Biochemist: The target is a peptidase S24/S26A/S26B/S26C domain-containing protein from unclassified Bdellovibrionales.

Target sequence: MACGLFGIQEDHFESYQSLDERFIKNKTSTFFFEATGYSMEPMIFERDILIVDRAMTPVSGQIVVASVNGSFVCKTYIKKRDQVILRSENKKVKDLMVTGEIEMHLFGVVIGIYRKFPVFD

Starting minibinder: QPAQDLRFEFPRGSDNKEEMAEEFEAFMREIREKERRSGRSSASARRLLRQLEPLLAQLRAQQ

Predicted starting complex, target first:
């Protein structure tokens, strides 16, 4: 007679949404990076996971992942006229001016982060 | 002055892994094309590609 109509019944799964569904619209262009170091503190901490969409073109002020001289970095992308600046959000870390001497390859736009807290025994 | 390094996280159980591998390969082609257009060998580009090639292979080896 009755189908499973109890209060926490998840039969149709409409009341549950995975984290992937909440953040990811383009699964094929979405990549994950673990942050190390402190250059984006206090916005991004070591061990945060960056959600990066490679299909997006950044606008000035967005956070990006790029390769700079062969190393992946996470910075705030600042476009001024004909120059790109990669800004560290930690004020103790200098901005990087992308000049002709610096080889930069944009990987994608950071659309979110997630951070897991320890679970104690 | 310390730089913030990033570590690529491989997807788990994704049914779109082949499409992700194609997008990752497209990034590597962008790097190669930039080097080719410059007409000069780039140690940074070669170093980056050497780091990325095993990651691409690992991505394609996963189901």
């Amino acid at each position: 007679m009755a189908c499973g109509l109890f209060g926490i019944q998840e039969d149709h799964f409409e009341s549950y949404q995975s984290l992937d569904e909440r953040f990811i619209k383009n699964k094929t262009s979405t990549f994950f990076f673990e942050a190390t170091g402190y250059s984006m503190e206090p916005m991004i901490f070591e061990r945060d996971i960056l959600i990066v969409d490679r299909a997006m073109t950044p606008v000035s002020g967005q956070i990006v992942v790029a390769s700079v001289n062969g190393s992946f970095v996470c910075k705030t992308y600042i476009k001024k006229r004909d120059q790109v600046i990669l800004r560290s959000e930690n004020k103790k870390v200098k901005d990087l001016m992308v000049t002709g001497e610096i080889e930069m390859h944009l990987f994608g736009v950071v659309i979110g982060i997630y951070r897991k807290f320890p679970v104690f025994d | 002055q310390p730089a913030q390094d990033l570590r690529f996280e491989f997807p788990r159980g994704s049914d779109n892994k082949e499409e992700m591998a194609e997008e990752f390969e497209a990034f590597m082609r962008e790097i190669r094309e930039k080097e080719r257009r410059s007409g000069r060998s780039s140690a940074s580009a070669r170093r980056l590609l050497r780091q990325l090639e095993p990651l691409l292979a690992q991505l394609r080896a996963q189901q």

All structures and binding outcomes here are computational predictions, not measurements.

How does the first mutant of the binder, Phe27→Leu/Leu48→Met, fare?

Structural biologist: It is expected to be a much weaker binder. In the starting design, Phe27 in the first helix lies against target Arg54, Phe72, His105 and Phe107, while Leu48 in the second meets target Ser67, Gly70 and Phe72. The mutant cannot be placed reliably. Losing the ring may matter, but the two replacements are not separated.

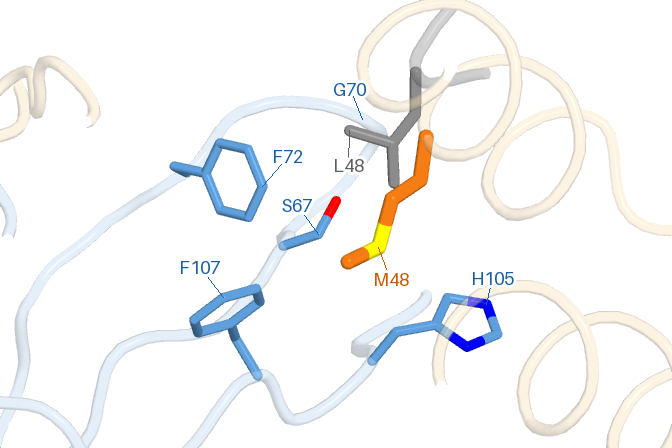
Leu48→Met near target Ser67, Gly70 and Phe72, with the old side chain gray, the new one orange and target residues blue. Each close-up shows one of several predicted models, with close polar atoms joined by dashes; the discussion ignores those that don't recur across predictions.

Biochemist: What about Phe8→Glu/Glu19→Arg/Glu23→Lys/Ile31→Arg?

Structural biologist: Predicted affinity decreases sharply, and no dependable complex emerges. Originally, Phe8 on the binder's strand touches target Phe31 and Phe33. In its first helix, Glu19 meets target Thr28, Glu23 forms a salt bridge with target Arg54, and Ile31 touches target His105. Putting a charge among aromatic rings and reversing a paired charge could both be costly.

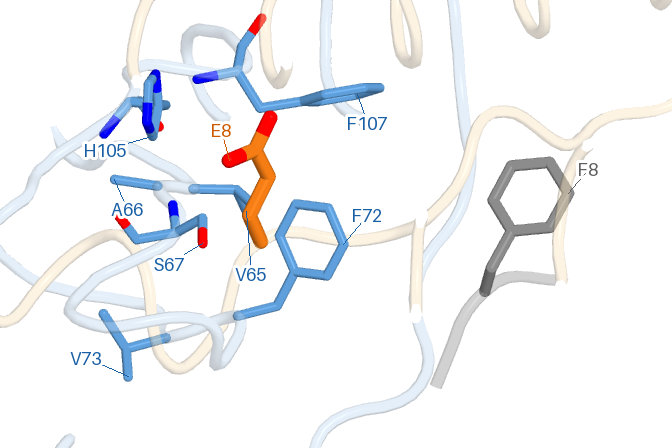
Phe8→Glu overlaid on the earlier design's pose, with target Val65, Phe72 and Phe107.

Biochemist: And Arg7→Met/Phe27→Trp?

Structural biologist: This pair underperforms the starting design in silico. The binder's Met7 keeps the backbone hydrogen bond to target Glu34 but loses arginine's salt bridge. Trp27 retains phenylalanine's partners and adds a hydrogen bond to the backbone of target Leu106. The lost charge or the larger ring may outweigh that gain.

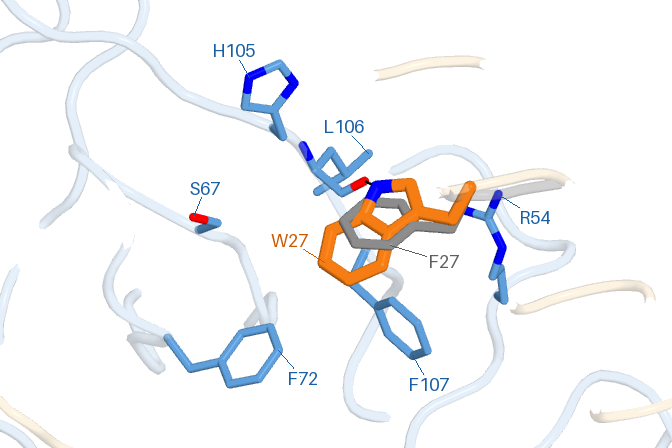
Phe27→Trp among target Arg54, Phe72, His105, Leu106 and Phe107.

Biochemist: What does Glu30→Trp do?

Structural biologist: It is expected to hurt. Glu30, in the binder's first helix, forms a salt bridge with target Arg54. A bulky neutral ring cannot do that, which is a plausible cause, though the mutant's placement is uncertain.

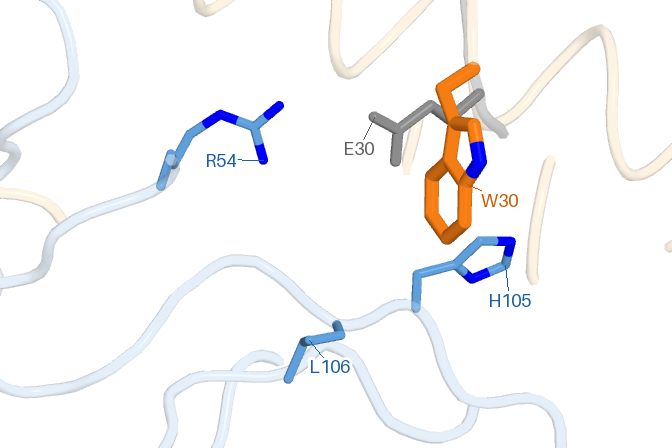
Glu30→Trp beside target Arg54, His105 and Leu106.

Biochemist: How about Leu6→Val/Lys34→Asp?

Structural biologist: Predicted affinity increases, making this the best design so far. On the binder's strand, the smaller Val6 keeps target Phe33, Phe72 and Val73, gives up Ala35, Leu50, Val65 and Cys74, and hydrogen-bonds through its backbone to target Thr36. Neighbouring Asp5 gains backbone bonds to target Gly37 and Phe72, so the strand may seat better. In the first helix, Asp34 trades lysine's bond to the target Met104 backbone for one to His105. Either replacement could be responsible.

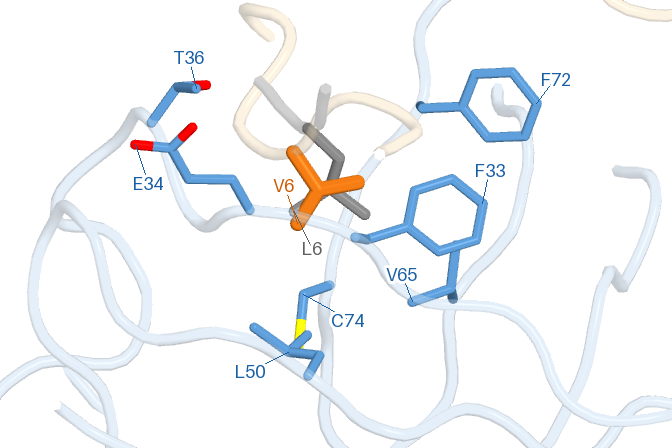
Leu6→Val with target Phe33, Thr36, Leu50 and Phe72.

Biochemist: On that background, what comes of Pro2→Ile/Ala26→Glu/Ser44→Ala/Leu48→Ile?

Structural biologist: The set is expected to help, and it is carried forward. Near the binder's N-terminus, Ile2 keeps target Val68 and exchanges Val73 for Leu96. Ala44 adds target Glu103 to its contact with Asn69, Ile48 keeps leucine's partners, and Glu26, like alanine, only grazes target Arg54. Binder Gln4 also gains a hydrogen bond to the target Phe72 backbone. No single replacement can take the credit.

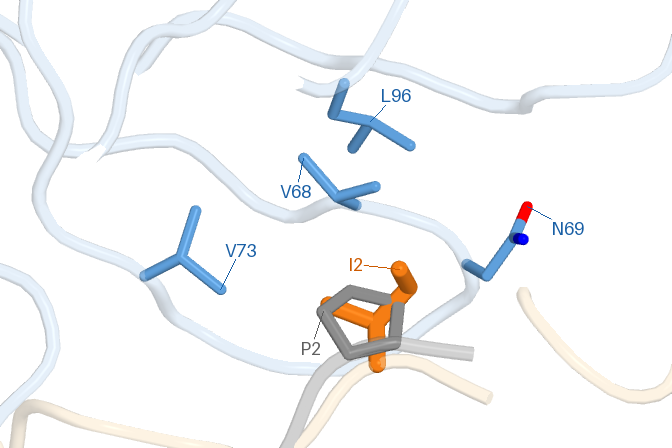
Pro2→Ile near target Val68, Val73 and Leu96.

Biochemist: What happens with Phe8→Tyr?

Structural biologist: It is predicted to be very harmful. The ring still rests on target Phe31 and Phe33, while binder Gln4 loses its bond to target Phe72. These contacts hardly explain so large an effect, though the added hydroxyl may suit a nonpolar site poorly.

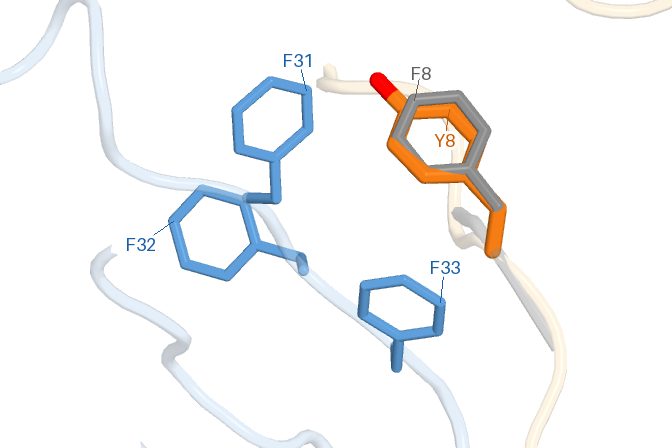
Phe8→Tyr beside target Phe31, Phe32 and Phe33.

Biochemist: And Ser38→Arg?

Structural biologist: This mutant outperforms the best design so far in silico and takes its place. Ser38, in the first helix, has no consistent partner, whereas the longer arginine reaches target Glu103. Binder Asp34 now lies near that glutamate too, so the positive charge may ease their repulsion, although no salt bridge is modelled.

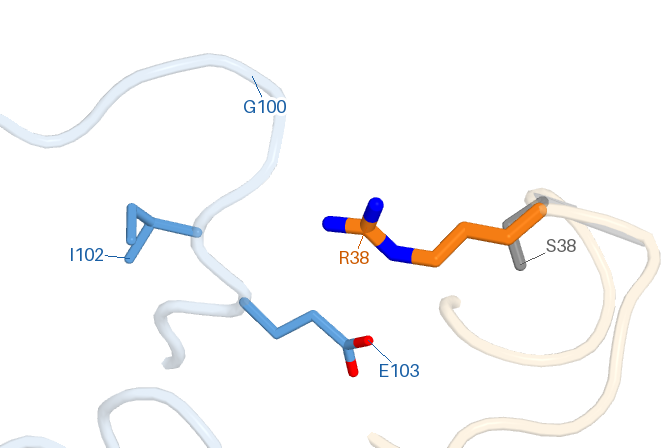
Ser38→Arg with target Gly100, Ile102 and Glu103.

Biochemist: Where does Arg7→Met/Phe24→Ala/Glu30→Arg/Ile48→Val land?

Structural biologist: Predicted affinity decreases greatly. Met7 forfeits the salt bridge to target Glu34, and Ala24 cannot reach target Phe31 and Phe107 as the ring does. Arg30 bonds to the backbones of target Lys27 and Thr30, while Val48 leaves target Ser67 and Gly70 for Phe107. The binder shifts, and its Glu9 loses the backbone bond to target Phe32. Stripping away the ring plausibly contributes, but is not isolated.

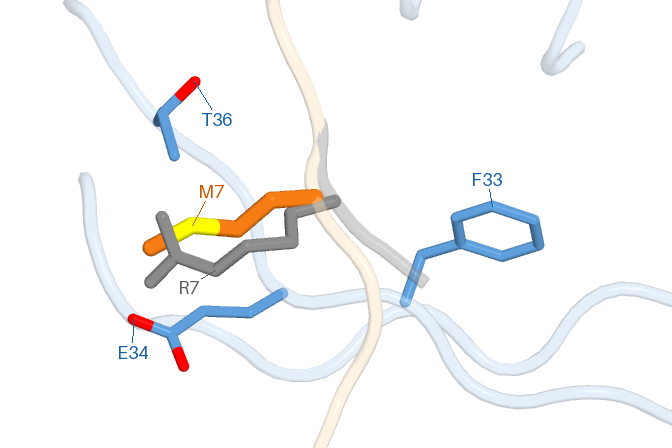
Arg7→Met near target Phe33, Glu34 and Thr36.

Biochemist: What about Glu19→Met/Phe27→Tyr/Ile31→Pro/Gln51→Arg?

Structural biologist: That is expected to be a far weaker binder, with no trustworthy bound arrangement. Beforehand, Glu19 touches target Thr28, Phe27 and Ile31 share target His105, and Gln51 just brushes target Gly70 and Phe72. Proline may disrupt the first helix, and tyrosine brings a polar group to the aromatic patch.

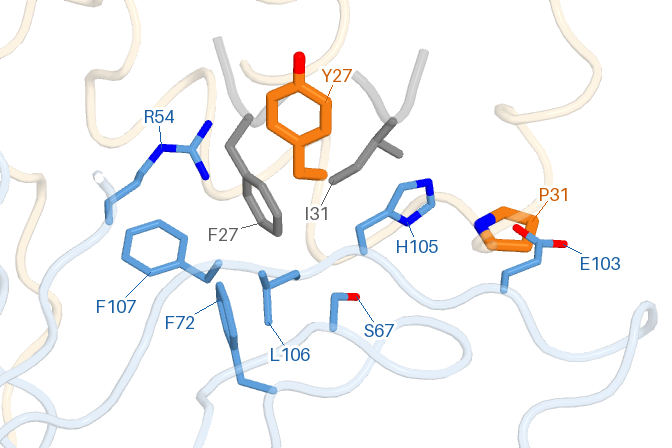
Phe27→Tyr/Ile31→Pro overlaid on the earlier design's pose, with target Arg54, Phe72, His105 and Phe107.

Biochemist: How does Met20→Gln compare?

Structural biologist: It underperforms in silico. In the first helix, Gln20 keeps methionine's contact with target Phe31 and adds target Thr28 and a hydrogen bond to the Thr30 backbone. However, binder Glu23 stops packing against target Arg54. A nonpolar neighbour probably suits the target's ring better.

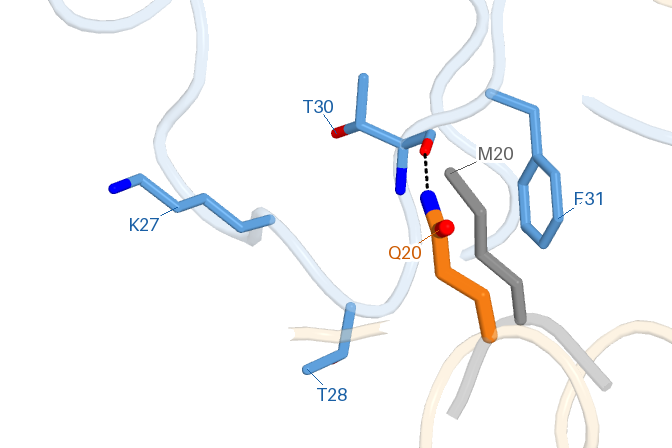
Met20→Gln beside target Thr28, Thr30 and Phe31.

Biochemist: And Gln4→Asp/Arg47→Lys?

Structural biologist: The pair is predicted to be harmless but no improvement, so it is not kept. In the N-terminal loop, Asp4 preserves the bond to the target Phe72 backbone. In the second helix, Lys47 swaps a bond to the target Asn69 backbone for one to Ser71, apparently an even trade.

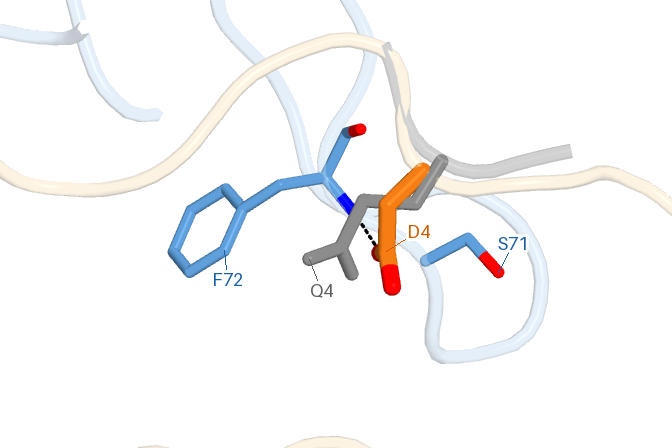
Gln4→Asp with target Ser71 and Phe72.

Biochemist: What does Phe8→Tyr/Glu19→Leu give?

Structural biologist: It is expected to be a weaker binder. Tyr8 still meets target Phe31 and Phe33, Leu19 still meets target Thr28, and binder Gln4 again loses its hydrogen bond. Tyrosine is the likely cause, given its effect alone. The drop is smaller here, but the background now includes Arg38, so leucine cannot clearly be credited.

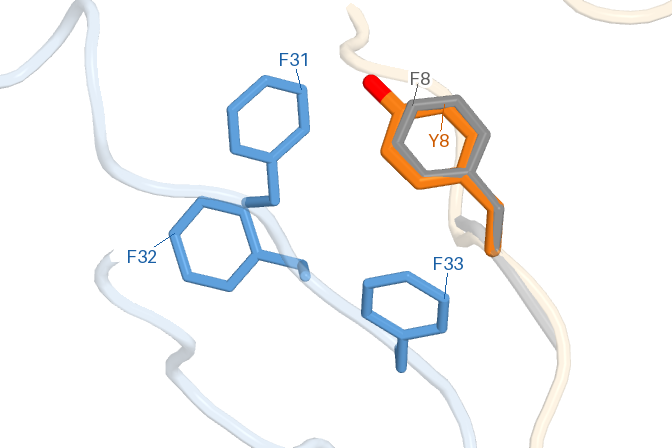
Phe8→Tyr near target Phe31, Phe32 and Phe33.

Biochemist: What about Glu9→Val?

Structural biologist: Predicted affinity is about unchanged, and glutamate stays. Just past the binder's strand, valine keeps the backbone bond to target Phe32 and adds contacts with target Phe33 and Glu34, while binder Ala44 loses target Glu103. The backbone may matter more here than the side chain.

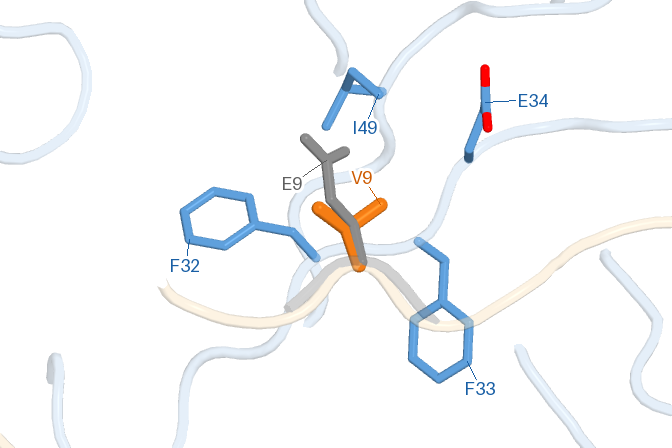
Glu9→Val among target Phe32, Phe33, Glu34 and Ile49.

Biochemist: How does Glu9→Thr/Glu26→Gln/Phe27→Trp/Ala44→Ser do?

Structural biologist: Together they are expected to hurt. Thr9 preserves the backbone pairing with target Phe32, and the binder's Gln26 and Ser44 keep the same neighbours. Trp27 again bonds to target Leu106 and also reaches Ser67, but binder Gln4 loses its hydrogen bond. Both Trp27 mutants fall behind, hinting that the ring is too large, though neither isolates it.

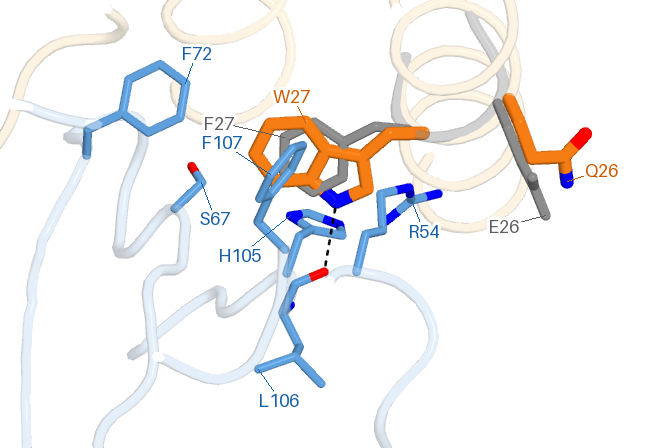
Glu26→Gln/Phe27→Trp with target Arg54, Ser67, Phe72 and Leu106.

Biochemist: And Ile48→Trp?

Structural biologist: It underperforms badly in silico. Tryptophan keeps target Ser67, Gly70 and Phe72, adding Ser71 and a hydrogen bond to Ser67. But binder Ile2 and Gln4 lose their bonds to target Ser71 and Phe72, suggesting that the bulky ring crowds out the binder's own N-terminal loop.

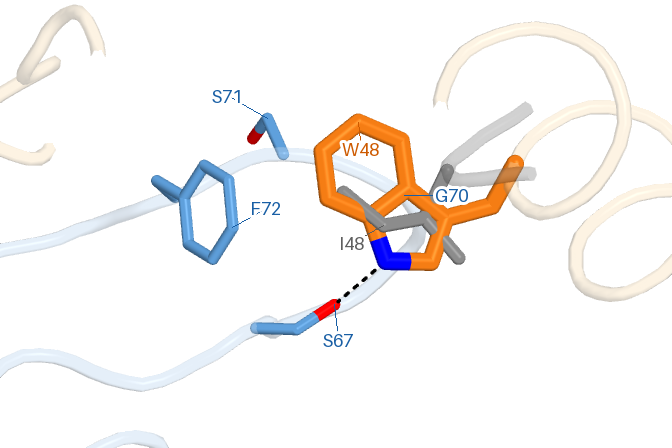
Ile48→Trp beside target Ser67, Gly70, Ser71 and Phe72.

Biochemist: What comes of Gln4→Val/Glu26→Lys/Phe27→Met/Asp34→Gln?

Structural biologist: Predicted affinity decreases steeply, and the binder's position is unresolved. Valine cannot make Gln4's side-chain bond to target Phe72, Met27 lacks the ring, and Lys26 puts positive charge near target Arg54. Asp34's bond to target His105 may also suffer. Their shares cannot be separated.

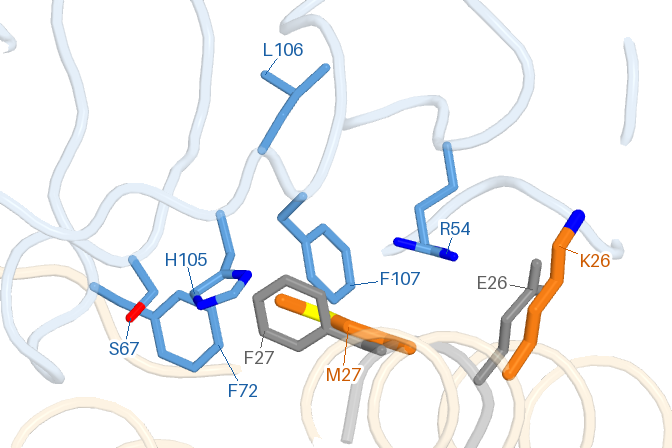
Glu26→Lys/Phe27→Met near target Arg54, Phe72, His105 and Phe107.

Biochemist: How about Asp5→Tyr/Leu52→Lys?

Structural biologist: The pair is predicted to be severely harmful, leaving no reliable model of the complex. In the best design so far, binder Asp5 hydrogen-bonds with target Thr36, Gly37, Ser39, Phe72 and Cys74 and forms a salt bridge with Lys75. Leu52, in the second helix, leans on target Phe72. Tyrosine probably disrupts the polar network, while lysine puts a charge into a nonpolar contact.

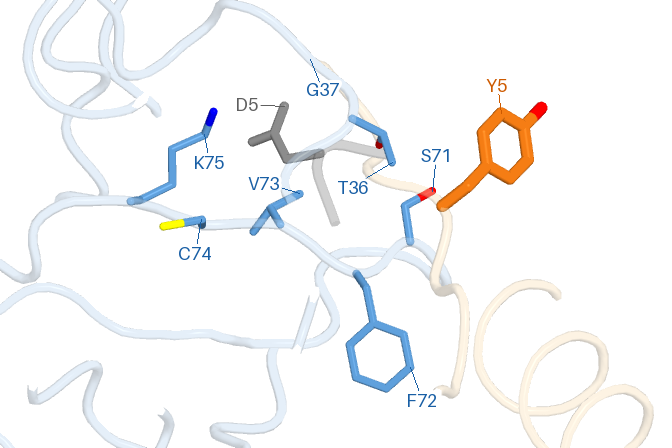
Asp5→Tyr overlaid on the earlier design's pose, with target Thr36, Gly37, Phe72 and Lys75.

Biochemist: Which design is best overall?

Structural biologist: The one carrying Pro2→Ile/Leu6→Val/Ala26→Glu/Lys34→Asp/Ser38→Arg/Ser44→Ala/Leu48→Ile. It is expected to be a much stronger binder than the start, and its interface is modelled with confidence.

Final sequence: QIAQDVRFEFPRGSDNKEEMAEEFEEFMREIREDERRRGRSSAAARRILRQLEPLLAQLRAQQ

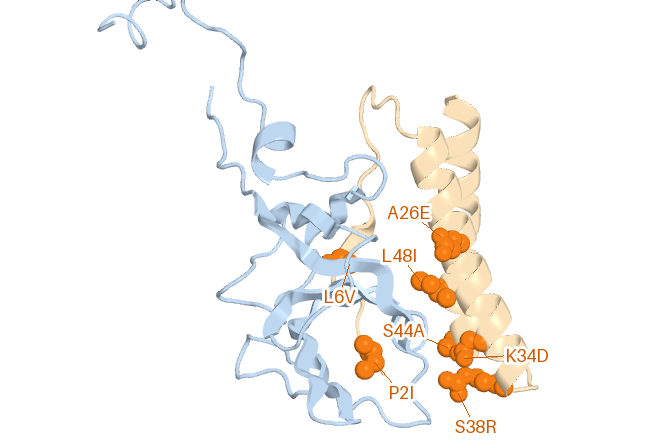
The final complex, with the target pale blue, the binder pale orange and side chains that differ from the start as orange spheres.

Biochemist: So what does this target want from a binder?

Structural biologist: The predictions favor an extended segment, binder positions 5 to 9, whose backbone pairs with target Phe32 through Gly37. Along it they prefer Asp5 facing target Lys75, a compact hydrophobic residue at 6, Arg7 beside target Glu34, and phenylalanine at 8. Position 9 also tolerates valine.

From the helices, they favor nonpolar cover for target Phe31, Phe72 and Phe107, supplied by binder Met20, Phe24, Phe27, Ile48 and Leu52. Around that core, they favor acidic residues at 23 and 30 near target Arg54, a hydrogen-bonding partner at 34 for target His105, and Arg38 reaching target Glu103, the only gain traced to one replacement.

Single replacements argue against tyrosine at 8, glutamine at 20 and tryptophan at 30 or 48. Combined ones argue, less firmly, against disturbing binder Asp5, Arg7, Phe24 or Phe27. An extra hydrogen bond does not by itself raise predicted affinity, and side chains that fit without displacing their neighbours appear to matter more.